# Designing a nanobody against a glutaredoxin domain

The target is a glutaredoxin domain-containing protein from Spizellomycetales.

Target sequence: MAKPDNVVCEDGVCHIDFSKNKKAAASSSSQSDVSKQVEDAIAKHKVLIYSKTYCPYCDKAKALLKSKNVNYEIIELDTVKDGEKMHAHLKELSGQTTVPNIYINGKHIGGCSDLIELDQSGELDKLLQ

Starting nanobody, numbered sequentially along the chain: EVQLVESGGGLVQPGGSLRLSCAASGRYSSIFRMGWFRQAPGKGRELVASILTTGSSTYYPDSVEGRFTISRDNAKRMVYLQMNSLRAEDTAVYYCAAGTSIREDAPYDYWGQGTQVTVSS

Folding the sequences together gives this model.
């Protein structure tokens, strides 16, 4: 069973844990470094959900994507190092201040209601192929 | 959804200059990349300039490098193409396009109607 260094999987759900990326990533990460990390993650992963661990709409979006039998990645902004800097860049990049903030194939999808609408139209299945 | 409207095309002599403008409206925040494409009669569309809406990264193919400059004004939701030292082979319909994916190879999602540029003496 191969495990990438910074991916944490639990109950079949995997997410990137930036706090383990090396010795305790210093609290000195610059905004430009964090912004690049956000953009690289969005480009790298087919499905990426920016989330908070206590958010009910985030749970609903995760459940919908799980039902599609696709790999998806989760970044929990309330637990990761530099989560507030990541959130700030997401606001600038996407114009959305809320979670869940969902990207598929590098494109901003929106939040939970946007994902549900995309699914109901059949377009979500097309994007996930 | 995003709408793009080009302007600034016209007739110009070889060696001359034109500045094209592209006004974007609608969900501008979804746009990650803007580009200018051109299409001469009987040919496919070719990218002549692109720019990210965040940062300053630009791209030009060799055929226009050093002559064309793309720029943006996010506050006005405008993208510009300054075309200098124009040649007859630059004659084409020029299209503004917007892409919503961060991935470099993703196709552009929104297209304007085009503006004619004719370089002729």
């Amino acid at each position: 069973m191969a495990k990438p260094d910074n991916v944490v999987c639990e109950d079949g759900v995997c997410h990137i844990d930036f706090s383990k990326n090396k010795k305790a990533a210093a609290s000195s990460s610059s905004q430009s470094d964090v912004s690049k990390q956000v953009e690289d993650a969005i480009a790298k992963h087919k499905v990426l959900i920016y989330s908070k661990t206590y958010c009910p709409y985030c749970d609903k979006a995760k459940a919908l994507l799980k039902s599609k039998n696709v790999n998806y990645e989760i970044i929990e902004l309330d637990t990761v190092k530099d989560g507030e800097k990541m959130h700030a860049h997401l606001k600038e990049l996407s114009g959305q201040t809320t979670v869940p903030n969902i990207y598929i194939n590098g494109k901003h999808i929106g939040g939970c209601s946007d994902l549900i609408e995309l699914d109901q139209s059949g377009e979500l299945d097309k994007l996930l192929q | 959804e995003v709408q793009l409207v080009e302007s600034g095309g016209g007739l110009v002599q070889p060696g001359g200059s034109l500045r094209l403008s592209c006004a974007a409206s609608g969900r501008y925040s979804s746009i990650f990349r803007m580009g200018w494409f051109r299409q001469a009669p009987g040919k496919g569309r070719e990218l002549v300039a692109s720019i990210l809406t965040t940062g300053s990264s630009t791209y030009y193919p060799d055929s226009v490098e050093g002559r064309f400059t793309i720029s943006r004004d996010n506050a006005k939701r405008m993208v510009y193409l300054q075309m200098n030292s124009l040649r007859a082979e630059d004659t084409a319909v020029y299209y503004c396009a917007a892409g919503t994916s961060i991935r470099e190879d993703a196709p552009y999602d929104y297209w304007g109607q085009g503006t004619q540029v004719t370089v002729s003496s």

Every structure and binding change below comes from a computational model of the interface, and none is measured.

## Round 1: R103Y and D109N

Two charged residues in the binder's CDR3 become neutral through R103Y and D109N. Neither has known contacts, because the model cannot reliably place the starting nanobody on the target. When the pair is introduced into this first parent, predicted binding is weakened. The placement stays uncertain, so contacts cannot explain the loss, and both changes are dropped.

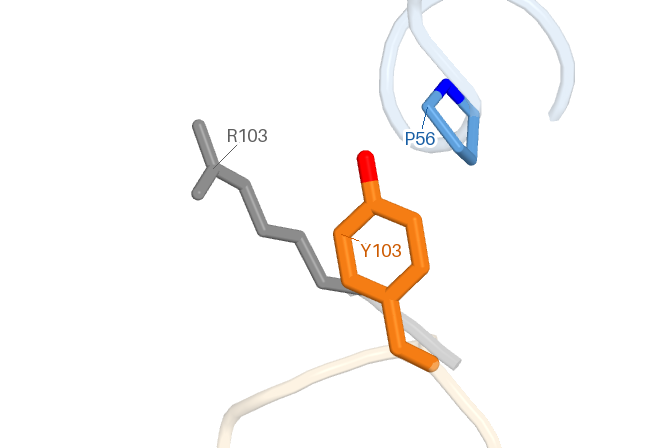
R103Y near target Pro56, with the old binder laid onto the new pose; in close-ups the old side chain is gray, the new one orange and target residues blue. Each close-up shows one of several predicted models, with close polar atoms joined by dashes; the text goes by what most predictions agree on, which may be fewer bonds.

## Round 2: D109N

D109N alone swaps a carboxylate in CDR3 for an amide of similar size. With this change, predicted affinity decreases. No dependable pose emerges, but the round shows that the amide is unfavorable even without R103Y. Asp109 stays.

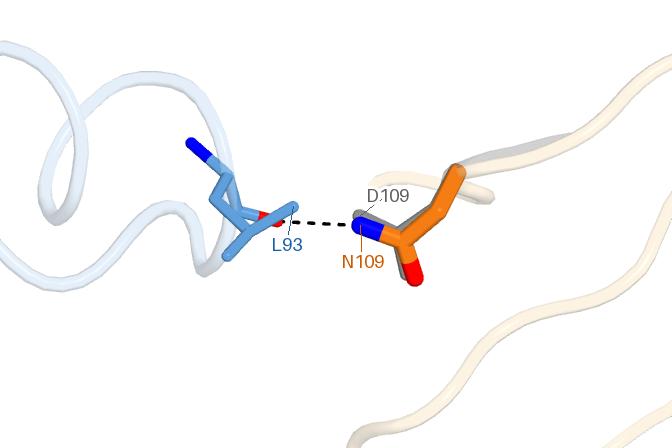
D109N near target Leu93, with the old binder laid onto the new pose.

## Round 3: S101E and I102T

S101E adds a negative charge to CDR3, while I102T makes its hydrophobic neighbor smaller and more polar. According to the structural model, the pair decreases binding to the target. With no settled pose before or after, neither change can be singled out, and the parent stands.

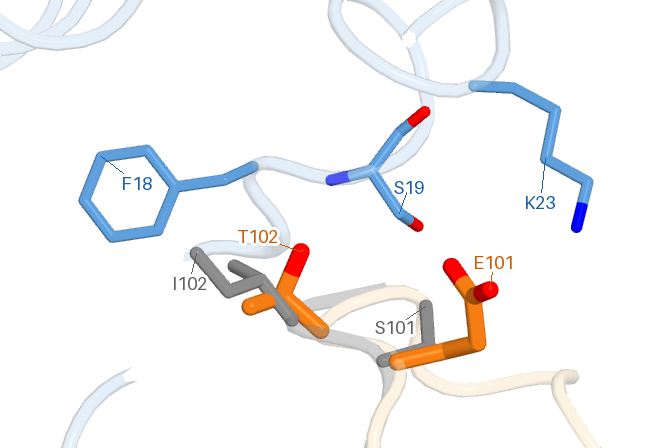
I102T and S101E with target Phe18, Ser19 and Lys23, the old binder laid onto the new pose.

## Round 4: F32Y and S101K

F32Y adds a hydroxyl to an aromatic ring in CDR1, and S101K puts a long, positive side chain in CDR3. The predicted binding outcome, with the parent as the point of comparison, is a loss. The model still finds no convincing placement, and neither change is kept.

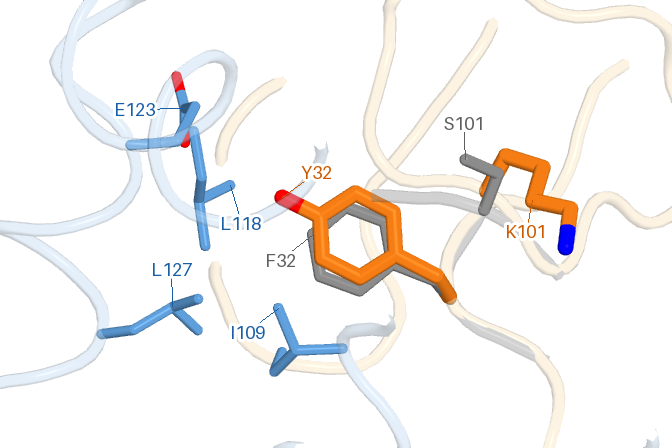
F32Y and S101K with target Ile109, Leu118, Glu123 and Leu127, the old binder laid onto the new pose.

## Round 5: R103I and D109E

In CDR3, R103I trades a positive charge for a branched hydrocarbon, and D109E lengthens an acid by one carbon. When these changes enter the parent, modelled binding is weakened. Keeping the negative charge at binder position 109 is not enough to make this pair favorable. The pose remains unresolved, and both are discarded.

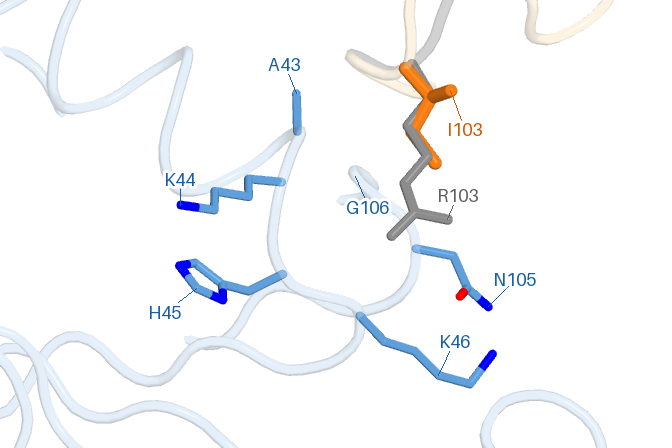
R103I with target Ala43, Lys44, His45, Lys46, Asn105 and Gly106.

## Round 6: S29T, F32L and S101K

S29T adds a methyl group in CDR1, F32L replaces the nearby ring with an aliphatic side chain, and S101K returns in CDR3. With all three, affinity for the target is expected to decrease. There is no trustworthy interface to interpret, and the result applies only to the combination, which is set aside.

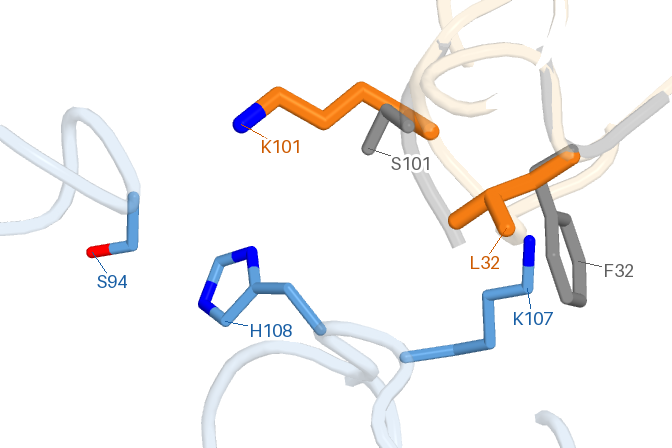
S101K and F32L with target Ser94, Lys107 and His108, the old binder laid onto the new pose.

## Round 7: S29R and R103S

Together, S29R and R103S move a positive charge from CDR3 to CDR1 without altering the net charge. According to the model, this exchange decreases binding. Without a reliable pose, we cannot tell whether the added arginine or the removed one matters. The parent is unchanged.

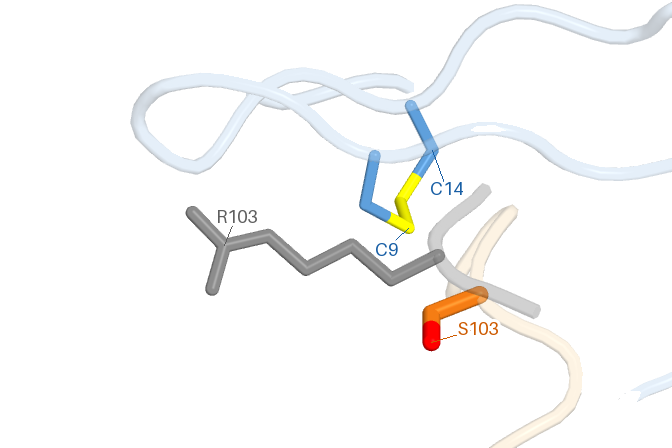
R103S near target Cys9 and Cys14, with the old binder laid onto the new pose.

## Round 8: S29T, S101E and D109A

S29T slightly enlarges a CDR1 residue, while S101E and D109A relocate a negative charge within CDR3. Measured against the parent within the model, the binding outcome is a loss. The binder still has no defined site, and none of the three is carried forward.

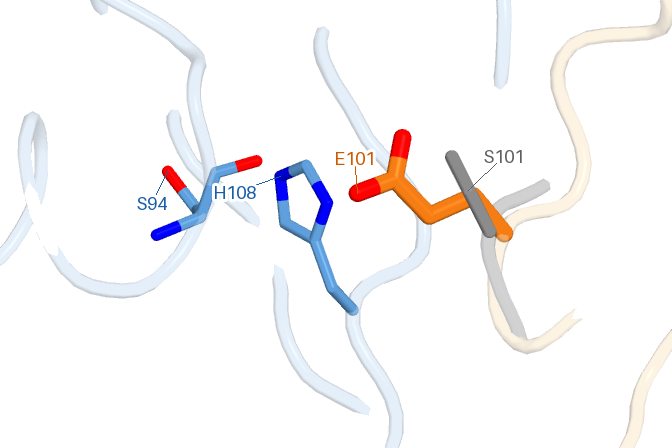
S101E near target Ser94 and His108, with the old binder laid onto the new pose.

## Round 9: S29A, F32E and T100N

In CDR1, S29A removes a hydroxyl and F32E replaces a hydrophobic ring with an acid; in CDR3, T100N introduces an amide. When the set is introduced, predicted binding is weakened. Burying an acid is generally costly, but the placement is too uncertain to say that this happens here. The set is dropped.

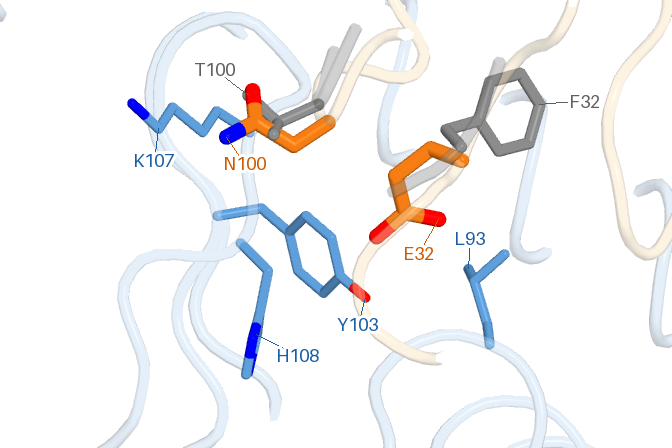
F32E and T100N with target Leu93, Tyr103, Lys107 and His108.

## Round 10: S101R

S101R replaces a small CDR3 hydroxyl with a long, positively charged side chain. With this single change, affinity is predicted to decrease, and no firm pose appears. Glutamate, lysine and arginine at binder position 101 have now all appeared in weaker designs, although only arginine is tested alone. Ser101 stays.

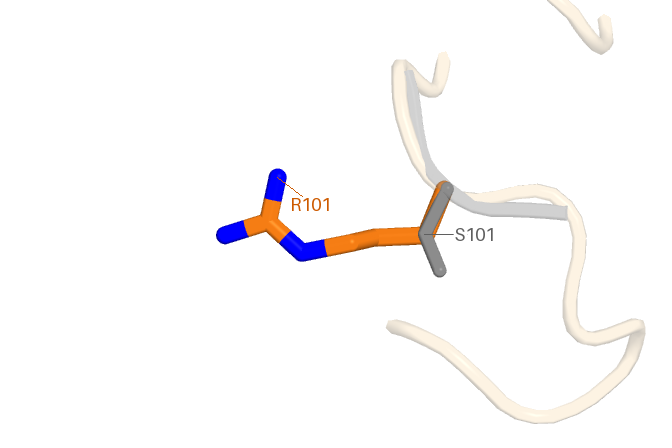
S101R with the old binder laid onto the new pose, and no target residue close enough to be drawn.

## Round 11: T100Y and R103Y

T100Y and R103Y put two tyrosines into CDR3, each capable of both packing and hydrogen bonding. According to the structural model, they decrease binding. Tyrosine is common in antibody interfaces, yet these two produce no credible pose, and neither is retained.

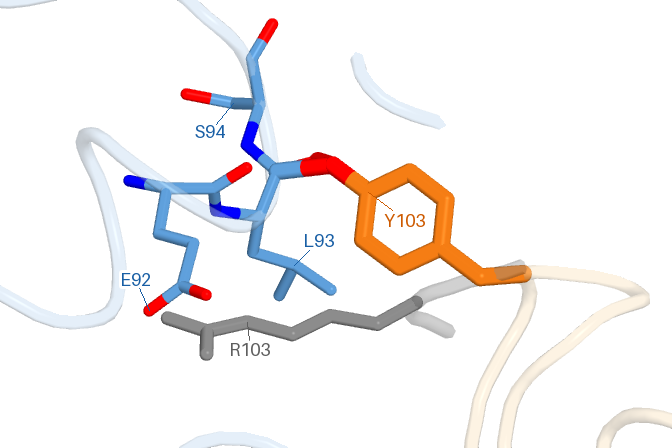
R103Y with target Glu92, Leu93 and Ser94, the old binder laid onto the new pose.

## Round 12: D109Q

D109Q replaces the CDR3 aspartate with a longer, neutral amide. The computed binding outcome relative to the parent is a loss. Both amides tested alone at this position do worse than aspartate, which suggests that its charge may be useful, though there is no secure pose to show how. The starting design remains the parent.

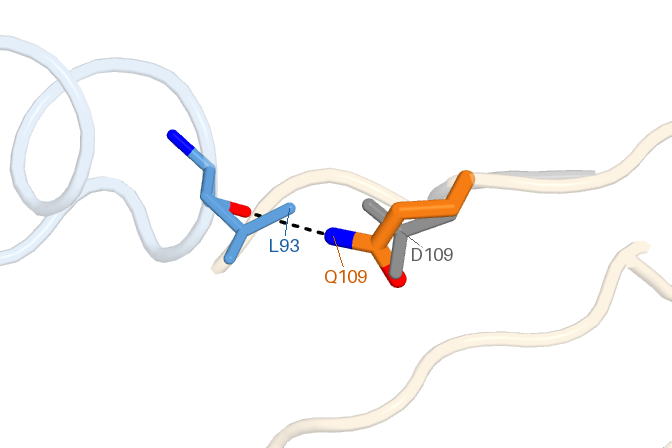
D109Q near target Leu93, with the old binder laid onto the new pose.

## Round 13: S29R, F32L and T53N

S29R and F32L in CDR1 are combined with T53N, which replaces a branched alcohol in CDR2 with an amide. None of the old residues has established contacts. When the three are introduced into the parent, predicted binding is greatly improved.

The nanobody now has a defined pose. Its Leu32 packs against Leu93, in a target helix, and its Asn53 both rests against that leucine and hydrogen-bonds to its backbone. Binder Arg29 only grazes target Ser94 and His108.

A plausible reading is that hydrophobic packing and a directional hydrogen bond at the same target residue fix the binder in place. T53N is the only change not seen earlier, but S29R and F32L had different partners then, so no single change earns the credit. All three pass into the new parent.

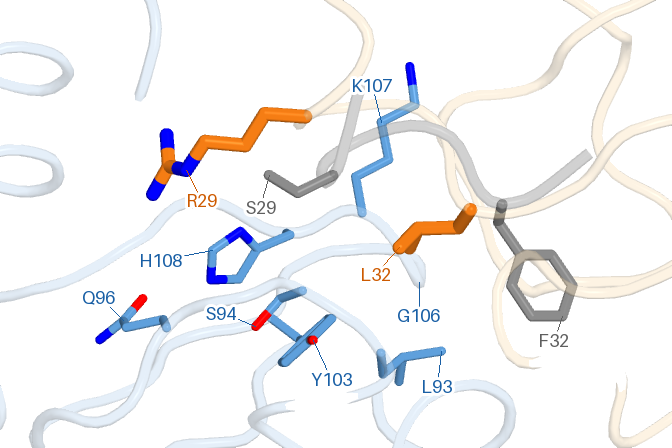
F32L and S29R with target Leu93, Ser94, Gln96, Tyr103, Gly106, Lys107 and His108.

## Round 14: L32N, I102L and R103L

L32N makes polar the CDR1 residue that lies against target Leu93. I102L alters the branching of a CDR3 residue that packs against target Glu39, Ile42, Ala43, Leu93 and Gly106 and forms a backbone-to-backbone hydrogen bond with Gly106. R103L replaces an arginine that touches target Ala43 and Asn105 and hydrogen-bonds to the Ala43 backbone. With these changes, predicted affinity falls sharply.

The model can no longer place the binder reliably. An amide may suit the surface of target Leu93 poorly, and leucine may not fit where isoleucine does, since equal size does not mean equal shape. The three effects cannot be separated, and the parent is kept.

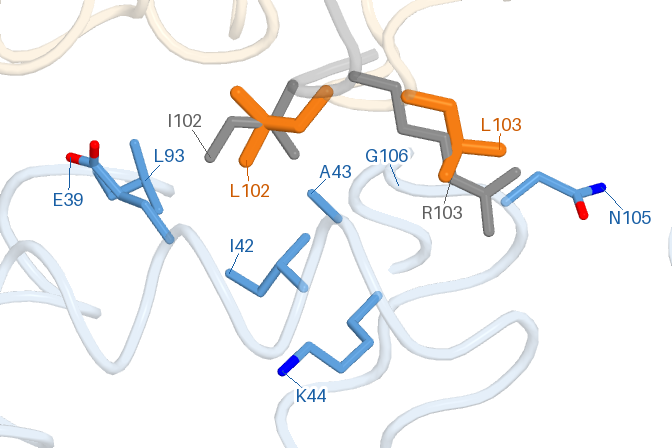
I102L and R103L with target Glu39, Ile42, Ala43, Lys44, Leu93, Asn105 and Gly106.

## Round 15: L32F and N53H

L32F restores the original CDR1 ring, and N53H puts an imidazole in CDR2. Both old residues pack against target Leu93, and Asn53 also hydrogen-bonds to its backbone. According to the structural model, the pair greatly decreases binding.

Binder Phe32 still packs against Leu93, but His53 makes no consistent contact. Other CDR2 contacts go too: binder Leu52 loses its packing on target Glu39, Ser56 its hydrogen bond to Glu39, and Thr54 its packing on target His89. A new salt bridge from binder Asp109 to target Lys107 does not compensate.

The pattern suggests that Asn53 helps seat the whole CDR2 loop, although the bulkier Phe32 could also displace it. Both changes are dropped.

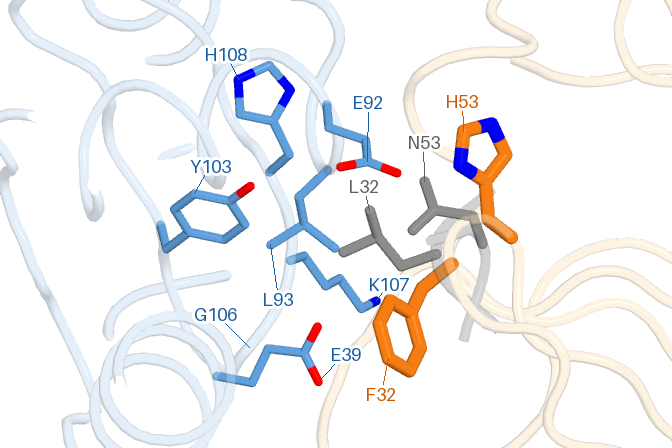
L32F and N53H with target Glu39, Glu92, Leu93, Tyr103, Gly106, Lys107 and His108.

## Round 16: S57R

S57R lengthens a CDR2 serine that only brushes target Glu39 and gives it a positive charge. The predicted binding outcome, compared with the parent, is a gain.

Binder Arg57 forms salt bridges with target Glu39 and Asp40, packs along Glu39, and hydrogen-bonds to the backbone of target Lys36. All three lie in one helix. Binder Asn53 loses its packing against target Leu93, but the design is better overall.

This change is isolated, so the gain belongs to it. The likely reason is that arginine has the reach and the charge to engage two neighboring acids, where serine has neither. S57R joins the parent.

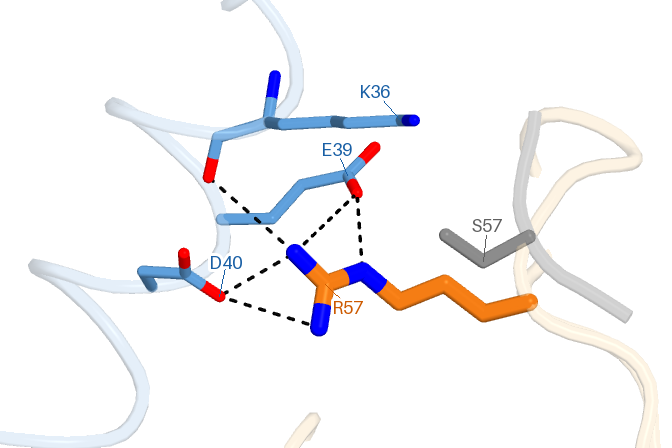
S57R with target Lys36, Glu39 and Asp40.

## Round 17: T54A and S101Y

T54A trims a CDR2 threonine that packs against target His89, Glu92 and Leu93. S101Y enlarges a CDR3 serine that touches target Lys107 and hydrogen-bonds to the backbone of target Asn105. When both are introduced into the parent, modelled binding is improved.

Binder Ala54 keeps Glu92 and Leu93 but gives up His89. Binder Tyr101 loses the hydrogen bond and packs against both Asn105 and Lys107. In CDR1, Ser30 gains contact with target His108, and Leu32 with target Ser94 and Tyr103. Meanwhile binder Arg103 loses its contacts with target Ala43 and Asn105.

The ring may offer a broad surface for the lysine's hydrocarbon stem, and the smaller alanine may let CDR1 settle closer. Neither change is tested alone, so they share the credit, and both are kept.

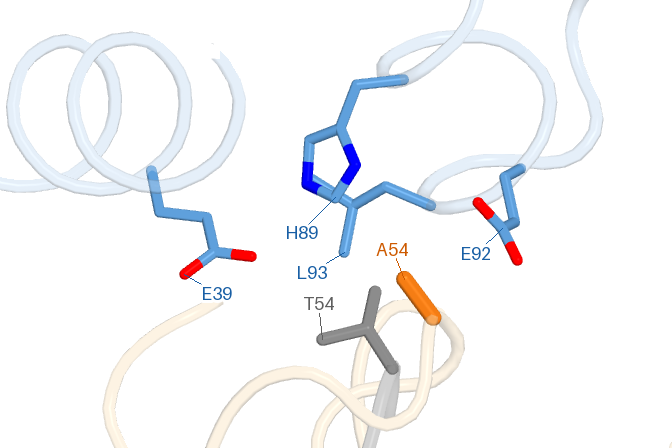
T54A with target Glu39, His89, Glu92 and Leu93.

## The resulting design

The design from round 17 is the best overall. It carries S29R, F32L, T53N, T54A, S57R and S101Y, has a confidently modelled interface, and is predicted to bind far better than the start.

Final sequence: EVQLVESGGGLVQPGGSLRLSCAASGRYRSILRMGWFRQAPGKGRELVASILNAGSRTYYPDSVEGRFTISRDNAKRMVYLQMNSLRAEDTAVYYCAAGTYIREDAPYDYWGQGTQVTVSS

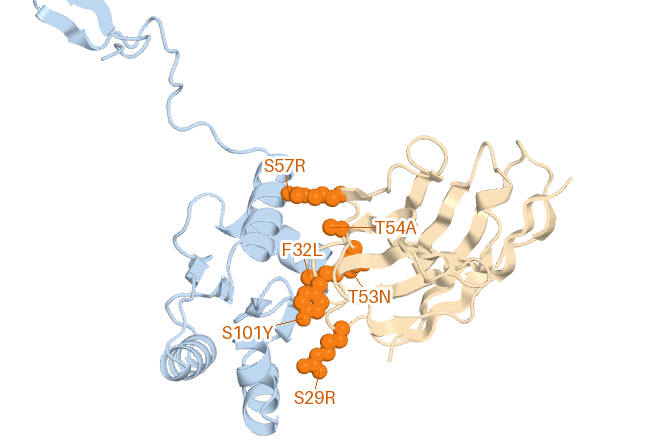
The whole final complex, with the target pale blue, the binder pale orange and the side chains that differ from the start as orange spheres.

## What this target wants from a binder

The predictions favor a binder gathered around target Leu93. In the final model, binder Leu32, Leu52, Asn53 and Ala54 all pack against it, and Asn53 hydrogen-bonds to its backbone. The preferred combination is an aliphatic side chain at 32, a compact amide at 53 and a small residue at 54.

At the target's acidic Glu39 and Asp40, they favor a long, positive side chain at binder position 57, the one gain traced to a single change. Binder Ser56 adds a hydrogen bond to Glu39. Elsewhere, binder Arg29 forms a salt bridge with target Asp114, and Ser30 hydrogen-bonds to target His108.

Along the target's loop and strand from Asn105 to His108, the model favors backbone pairing backed by side-chain contacts. Binder Thr100 pairs with the His108 backbone and hydrogen-bonds to Lys107, while Tyr101 supplies aromatic packing. Binder Ile102 pairs with the Gly106 backbone and sets its branched side chain against target Glu39, Ile42 and Ala43.

The predictions argue most strongly against putting larger rings at binder positions 32 and 53 together, or making 32 polar while replacing Ile102 and Arg103 with leucines. Charged residues at 101 and replacements of Asp109 also fare poorly, but those results come from designs without a reliable pose and are weaker guides to this site.